# Reading a Designed Interface, Substitution by Substitution

The target is a putative restriction endonuclease domain-containing protein from Streptomyces; the sequence shown may be one domain of it.

Target sequence: MSVAATDHTGPWTVDQVLALPEDRTTRYELLGESLVMSPAPGLRHQRASRRLANILEAAAHAAGAPVEVLEAVNVTLPSGLVVPDIVVVDKAAATEDIVSIDADAVQLVVELVSPGNKTMDRKFKPMLYAEAAVPYFWRLEFDPAPRLIVSELDSGRYVESTTALAGAMTRIDAPFPVDIDPAGLPRQ

The binder is a 67-residue minibinder, and its starting sequence serves as the reference at the outset.

Starting binder: MKITFSDAMEVMDLILELRNIVRAEDDSEEVEEAFEDLYEILYDMYENNEPEGFEEFRAFIRELLNQ

Co-folded model of the target and the binder:
């Protein structure tokens, strides 16, 4: 059943959100019972996402990690449906023809903070990921300079373990070893 | 008393409902920044376990929805 976003004020279900017609200018997420619509990200964001996903995929291959790195895919949480910028998922869960991935298959979520979603990206989405028991959460901040904040789940909350600053290579050991200098991620 | 994840999500749903109503009339950046502040207030109360402030905040959001 297809339901246009403007024709339904709530409450929403995961299936209703997944049934929405594709709109390349809008990202649809479900937080609790509420539909959240976000604009498509800008070029700096998309460039950084692709480059970081490529770095993660190459590092996963080098480590022999049985994972797949995916961008902007639906993840089903106990509390809704989200579309993280990047996810690292168990390879066995990333089968063809699925429209969403269950959070229990997700090892890492990466959010690239945008001006329009600062509190959501920095605070609420990590709260949702922690409730879903996602082991690792990374956040890329762009301003004033790119930096990657690396967190791991500890007793239901994320604890920051490393910050990778622009201009130097930083080794991150989990979920697999990867070397990252954030300076190159948003660079034109 | 402890603010549960379910309590926080209930209030998040109320804030998002309010946002949809307000944005139908005013989709300015200023309105979005006001809702960013509300998300941050809710998160801080949940994270720091401030149950009295939480109850007052929930009532405030419900009152705004009734207007």
């Amino acid at each position: 059943m297809s339901v246009a976003a403007t024709d339904h004020t709530g409450p929403w279900t995961v299936d209703q959100v997944l049934a929405l017609p594709e709109d390349r200018t809008t990202r649809y997420e479900l937080l609790g019972e509420s539909l959240v619509m976000s604009p498509a990200p800008g070029l700096r964001h998309q460039r950084a996402s692709r480059r970081l996903a490529n770095i993660l995929e190459a590092a996963a291959h080098a480590a022999g990690a049985p994972v797949e790195v995916l961008e902007a895919v639906n993840v089903t949480l106990p509390s809704g449906l989200v579309v993280p910028d990047i996810v690292v998922v168990d390879k066995a869960a990333a089968t063809e023809d699925i429209v969403s991935i269950d959070a229990d298959a997700v090892q890492l979520v990466v959010e690239l903070v945008s001006p329009g979603n600062k509190t959501m990206d920095r605070k609420f989405k990590p709260m949702l990921y922690a409730e879903a028991a996602v082991p690792y959460f990374w956040r890329l901040e762009f301003d004033p300079a790119p930096r990657l904040i690396v967190s791991e789940l500890d007793s239901g909350r994320y604890v920051e373990s490393t910050t990778a600053l622009a201009g130097a290579m930083t080794r991150i050991d989990a979920p697999f070893p990867v070397d990252i200098d954030p300076a190159g991620l948003p660079r034109q | 008393m402890k603010i549960t994840f379910s309590d926080a999500m209930e209030v998040m749903d109320l804030i998002l409902e309010l946002r949809n109503i307000v944005r139908a009339e005013d989709d300015s950046e200023e309105v979005e920044e006001a809702f960013e502040d509300l998300y941050e207030i809710l998160y801080d109360m949940y994270e720091n376990n401030e149950p009295e402030g939480f109850e007052e905040f929930r009532a405030f959001i419900r009152e705004l929805l009734n207007q």

Every structure and every binding outcome here is computed from models; nothing has been measured.

The site on the target combines two surfaces. One is a helix running through K118, T119, M120, K123, F124, M127 and L128, which offers greasy side chains flanked by lysines. The other is a strand region, L31 and S34 to M37, with the loop residues G32 and E33 beside it. The binder meets them with two helices. From helix 1, F5, M9 and M12 lie against the target's helix, while D13 and L16 reach the strand region. From helix 2, E36, Y39, E40, L42, Y43 and Y46 cover the target's helix, and E47 pairs with the target's R157.

Each mutant below is compared with the reference, meaning the best design so far.

## D13H

Engineered into the reference, the D13H substitution is predicted to preserve binding, so the reference stays as it is. D13, on helix 1, hydrogen-bonds to the target's S34 and to the backbone of E33, but its negative charge also sits near that of E33. H13 makes only slight contact with E33 and S34. Shedding the like charge may offset the lost hydrogen bonds.

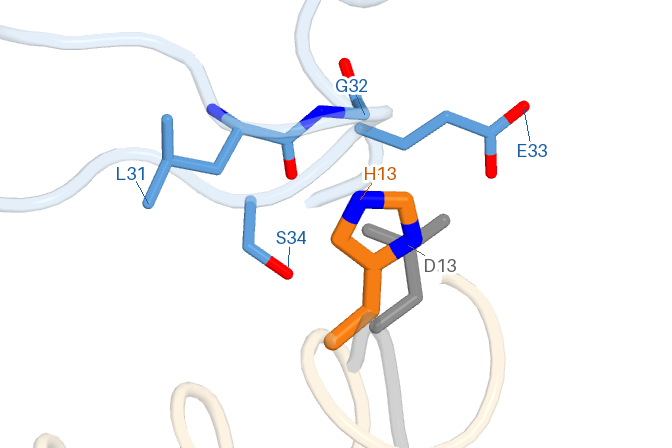
Binder substitution D13H beside target residues L31, G32, E33 and S34, with the old side chain in gray, the new one in orange and the target in blue. These views use one predicted model apiece and draw its polar contacts as dashes; some don't hold up in repeat predictions, and the text doesn't count them.

## D13L

The way I see it, D13L is a non-event for binding, as far as the prediction goes, and the reference is unchanged. L13 gives up the hydrogen bonds to E33 and S34 and rests against the target's L31 instead. A greasy contact probably compensates for the polar ones. The salt bridge between the binder's E40 and the target's K123 also disappears, without a visible penalty.

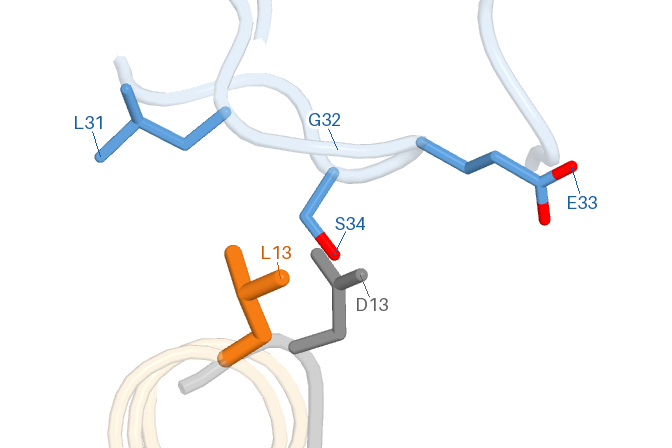
Binder substitution D13L beside target residues L31, G32, E33 and S34.

## Y46T

Y46T vs. the reference: equivalent, by prediction. The reference carries on. Y46 sits on helix 2 and leans on the target's M127; the smaller T46 only grazes it. Elsewhere, the binder's E36 picks up a hydrogen bond to the backbone of K118. The tyrosine's contact with M127 seems to contribute little in this design.

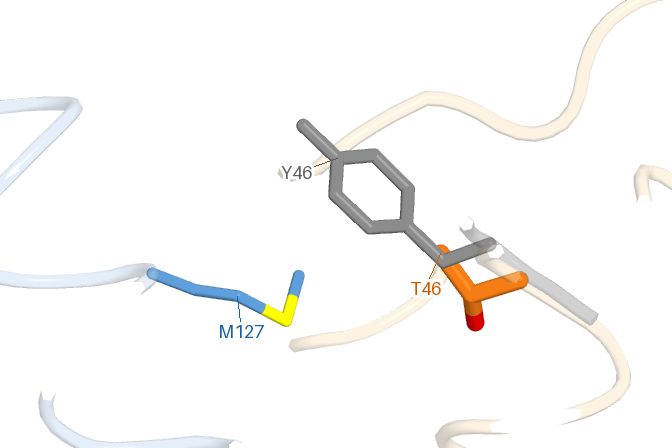
Binder substitution Y46T beside target residue M127.

## Y43Q

The Y43Q mutant's predicted affinity for the target decreases, and the reference is kept. Y43, on helix 2, lies against the target's K123, F124 and M127. With glutamine there, the model no longer settles on a trustworthy placement, so the new contacts can't be read. Glutamine has neither an aromatic ring for F124 nor a negative charge for K123, which may be why it fares badly.

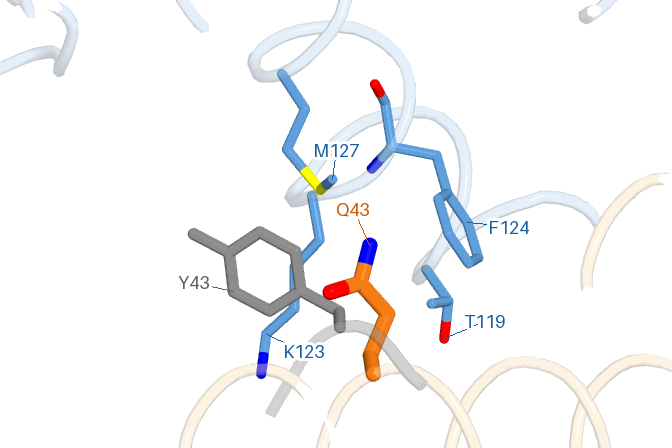
Binder substitution Y43Q beside target residues T119, K123, F124 and M127.

## M9F

Engineered into the reference, the M9F substitution is expected to preserve binding; the reference does not change. M9, on helix 1, touches the target's L128. The bulkier F9 keeps that contact and adds L31, G32 and S79, while E40 loses its salt bridge with K123. Why the wider contact brings no predicted gain is not clear from the contacts.

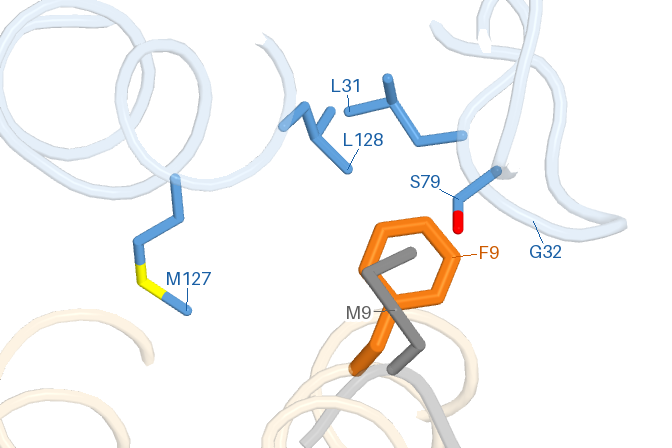
Binder substitution M9F beside target residues L31, G32, S79, M127 and L128.

## E36K

The way I see it, E36K is a loss for binding in the model's terms, and the reference stands. E36, on helix 2, hydrogen-bonds to both the backbone and the side chain of the target's T119. With lysine, the predicted interface is no longer reliable enough to describe. The swap reverses the charge close to the target's K118, so repulsion is a likely contributor.

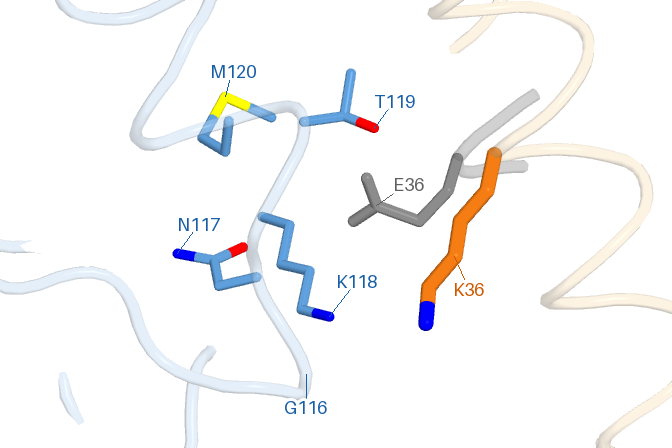
Binder substitution E36K beside target residues G116, N117, K118, T119 and M120.

## F5M

F5M vs. the reference: equivalent, according to the prediction, so nothing is carried forward. F5, near the start of helix 1, covers the target's S79, M127, L128 and E131. M5 keeps M127 and E131 but drops the other two, while E36 gains a hydrogen bond to the backbone of K118. One greasy side chain appears able to stand in for another here.

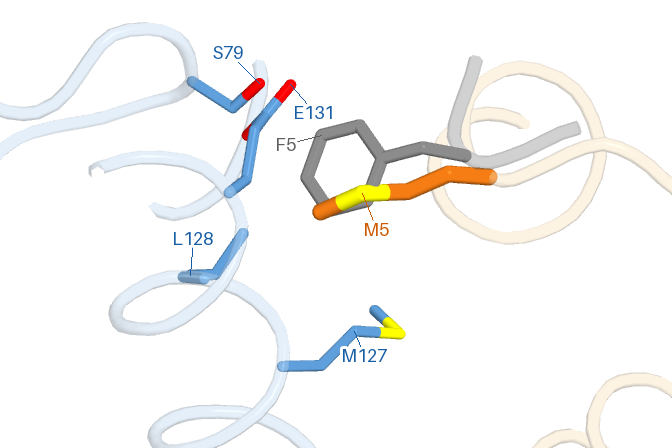
Binder substitution F5M beside target residues S79, M127, L128 and E131.

## F5L

The F5L mutant's predicted affinity for the target is maintained, and the reference remains. L5 behaves much like methionine, keeping M127 and E131 while losing S79 and L128. The E40 salt bridge with K123 goes too. Again, a smaller hydrophobic side chain seems to be enough in this version of the binder.

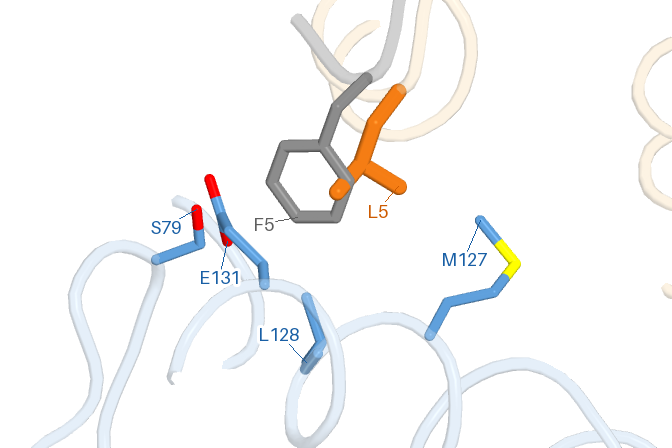
Binder substitution F5L beside target residues S79, M127, L128 and E131.

## Y43E

Engineered into the reference, the Y43E substitution is predicted to preserve binding, and the reference stays put. E43 still touches K123 and F124 but leaves M127. The binder's N20 gains a hydrogen bond to the backbone of L35, while E40 and E47 lose their salt bridges with K123 and R157. Unlike glutamine, glutamate carries a negative charge that suits K123, which may help it hold its place.

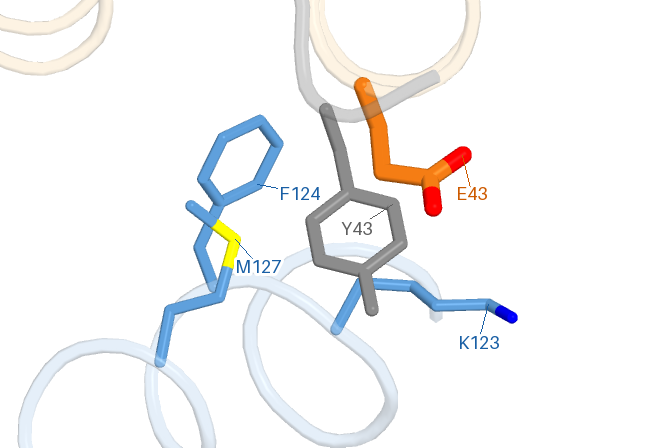
Binder substitution Y43E beside target residues K123, F124 and M127.

## M12L

The way I see it, M12L is a gain for binding, if the prediction holds, and it becomes part of the new reference. M12, on helix 1, lies against the target's M120 and F124. L12 keeps F124 but loses its contact with M120, and E40 trades its salt bridge with K123 for contact with T119. On paper this looks like a poorer interface, so the contacts do not explain the improvement.

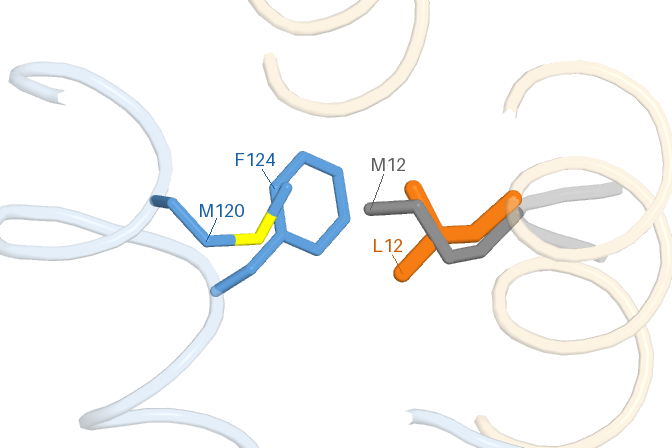
Binder substitution M12L beside target residues M120 and F124.

## Y43W

Y43W vs. the reference: far stronger, by prediction. W43 joins L12 in the new reference. The tryptophan touches the same three target residues as the tyrosine did, K123, F124 and M127, but offers a larger aromatic surface, a plausible source of the gain. Around it, R19 now hydrogen-bonds to the backbone of M37 and E36 to that of K118, while E40 loses its contact with T119.

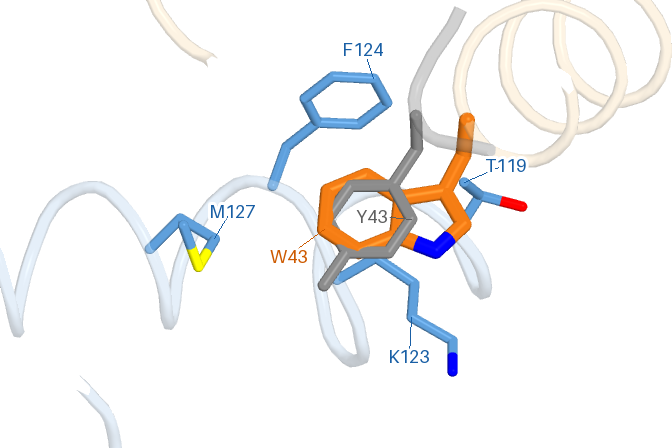
Binder substitution Y43W beside target residues T119, K123, F124 and M127.

## W43R

The W43R mutant's predicted affinity for the target decreases sharply, and the reference keeps its tryptophan. R43 touches only F124. The hydrogen bonds from R19, N20 and E36 to the backbones of M37, L35 and K118 vanish as well, although F5 gains contact with S79. Arginine gives up the aromatic surface and places a positive charge near K123, and both probably hurt.

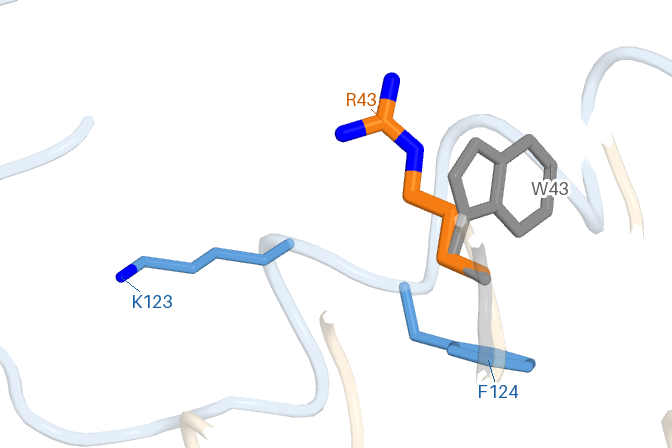
Binder substitution W43R beside target residues K123 and F124, with the old binder laid onto the new pose.

## Y46E

Engineered into the reference, the Y46E substitution is predicted to loosen binding severely; the reference is retained. Y46 has only a slight contact with M127 in this reference, and E46 has no lasting one. So small a lost contact hardly accounts for so large a drop. Putting a negative charge beside a greasy methionine may be part of it, since uncharged threonine was tolerated here in the starting design.

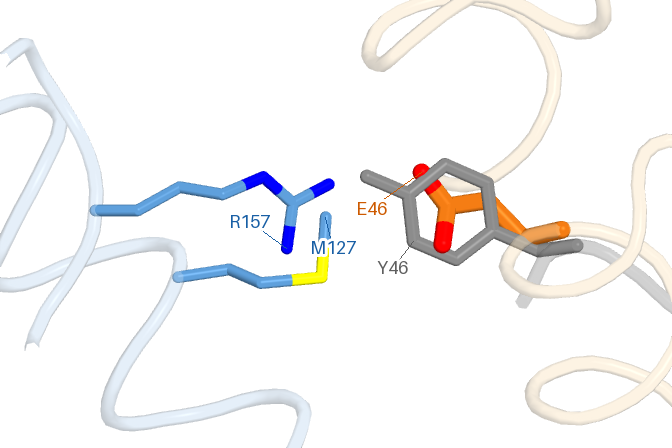
Binder substitution Y46E beside target residues M127 and R157.

## F5L in the current reference

The way I see it, F5L is a loss for binding this time, again by prediction, and F5 stays in the reference. In this design F5 covers the target's F124, M127 and L128, whereas L5 reaches only M127. The same swap was neutral in the starting design, where F5 did not touch F124. The lost contact between aromatic rings may make the difference.

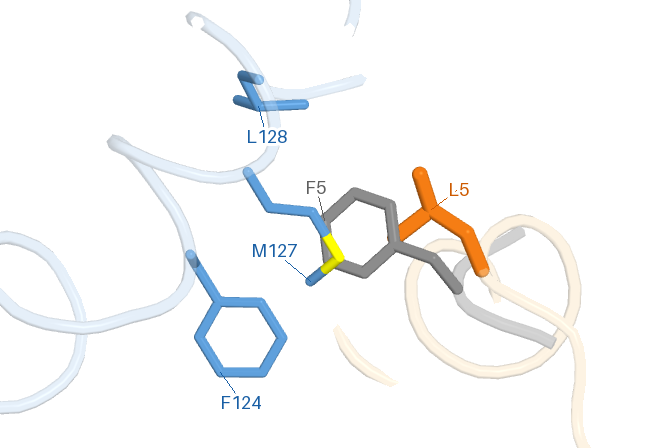
Binder substitution F5L beside target residues F124, M127 and L128.

## A8L

A8L vs. the reference: equivalent, in the model's estimate, and the reference is unchanged. A8, on helix 1, scarcely reaches the target's F124. The larger L8 makes real contact with both F124 and M127, yet no benefit follows. The contacts do not show why.

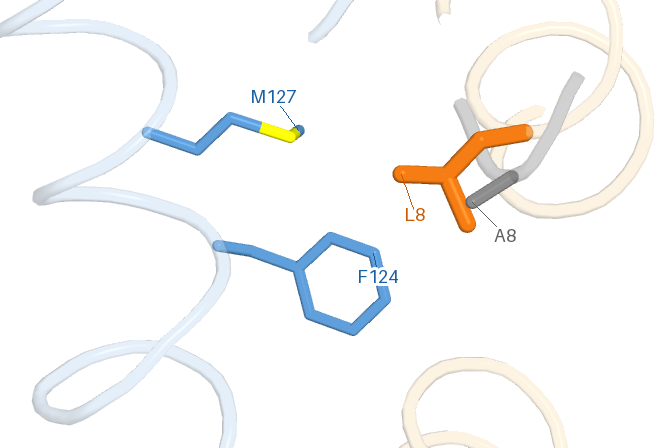
Binder substitution A8L beside target residues F124 and M127.

## Y39F

The Y39F mutant's predicted affinity for the target is maintained, so the reference keeps its tyrosine. Y39, on helix 2, rests against T119 and M120, and F39 does the same. The only difference between the two side chains is a hydroxyl, which appears dispensable. Nearby, R23 replaces R19 in hydrogen-bonding to the backbone of M37, E40 regains T119, and E36 loses its bond to the backbone of K118.

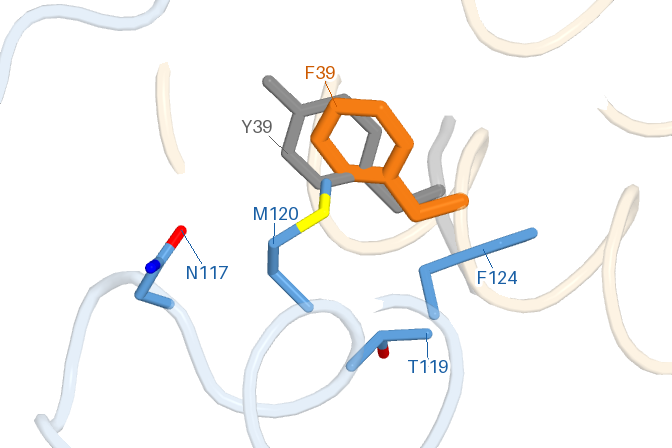
Binder substitution Y39F beside target residues N117, T119, M120 and F124.

## D13E

Engineered into the reference, the D13E substitution is predicted to tighten binding, and E13 joins L12 and W43 in the new reference. E13 keeps a hydrogen bond to the backbone of E33, and its own backbone still bonds to S34. It loses the side-chain bonds to S34 but now packs against G32 and S34. The extra length probably buys that contact, even with E33's like charge still close.

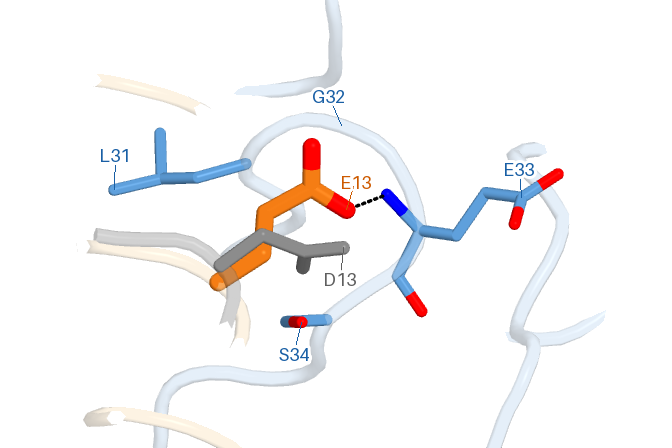
Binder substitution D13E beside target residues L31, G32, E33 and S34.

## R19Q

The way I see it, R19Q is a loss for binding, as predicted, and the reference keeps its arginine. R19, on helix 1, hydrogen-bonds to the backbone of M37; Q19 holds no stable contact. M9 and Y46 gain M127 and N20 gains M37, but F5 loses F124 and L12 loses M120. The shorter, uncharged glutamine probably cannot replace the arginine's bond.

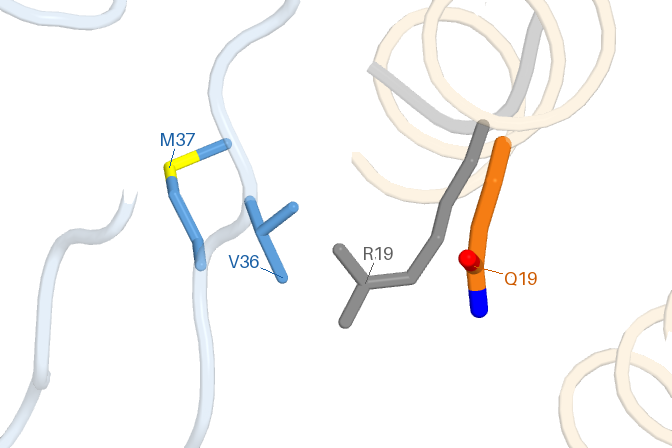
Binder substitution R19Q beside target residues V36 and M37.

## The final design

The overall best is the starting binder with M12L + Y43W + D13E. It is predicted to bind far better than the start, and its modelled interface is confident.

Final binder: MKITFSDAMEVLELILELRNIVRAEDDSEEVEEAFEDLYEILWDMYENNEPEGFEEFRAFIRELLNQ

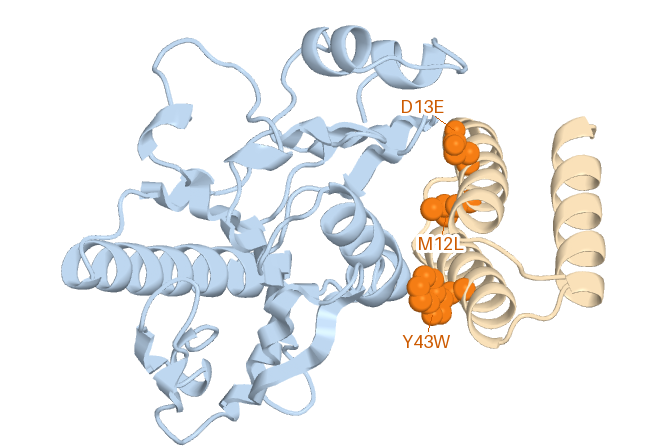
The whole final complex, with the target in pale blue, the binder in pale orange and the side chains that differ from the start as orange spheres.

## What this target wants from a binder

The predictions favor a broad greasy face against the target's helix. Position 43 matters most: a large aromatic, tryptophan above tyrosine, suits K123, F124 and M127. Glutamate held even there in the starting design, but glutamine and arginine did not. Leucine is favored at 12, for reasons the contacts leave open. Position 5 accepted smaller hydrophobics at first, yet phenylalanine is preferred once tryptophan and leucine are in place. L16 and L42 also line the interface, though neither was varied.

Around that face, polar side chains do specific jobs. Position 36 favors glutamate, which hydrogen-bonds along K118 and T119; lysine is the only alternative tried. Position 19 favors arginine, which reaches the backbone of M37. Position 13 favors glutamate in the improved design, although aspartate, histidine and leucine were interchangeable in the original.

What to avoid follows from the same trials: positive charge at 36 or 43, near the target's lysines, and negative charge at 46, beside M127. Extra contact is no guarantee either, since larger side chains at 8 and 9 brought no predicted gain. Nor do the salt bridges from E40 and E47 look essential, because the final interface has neither.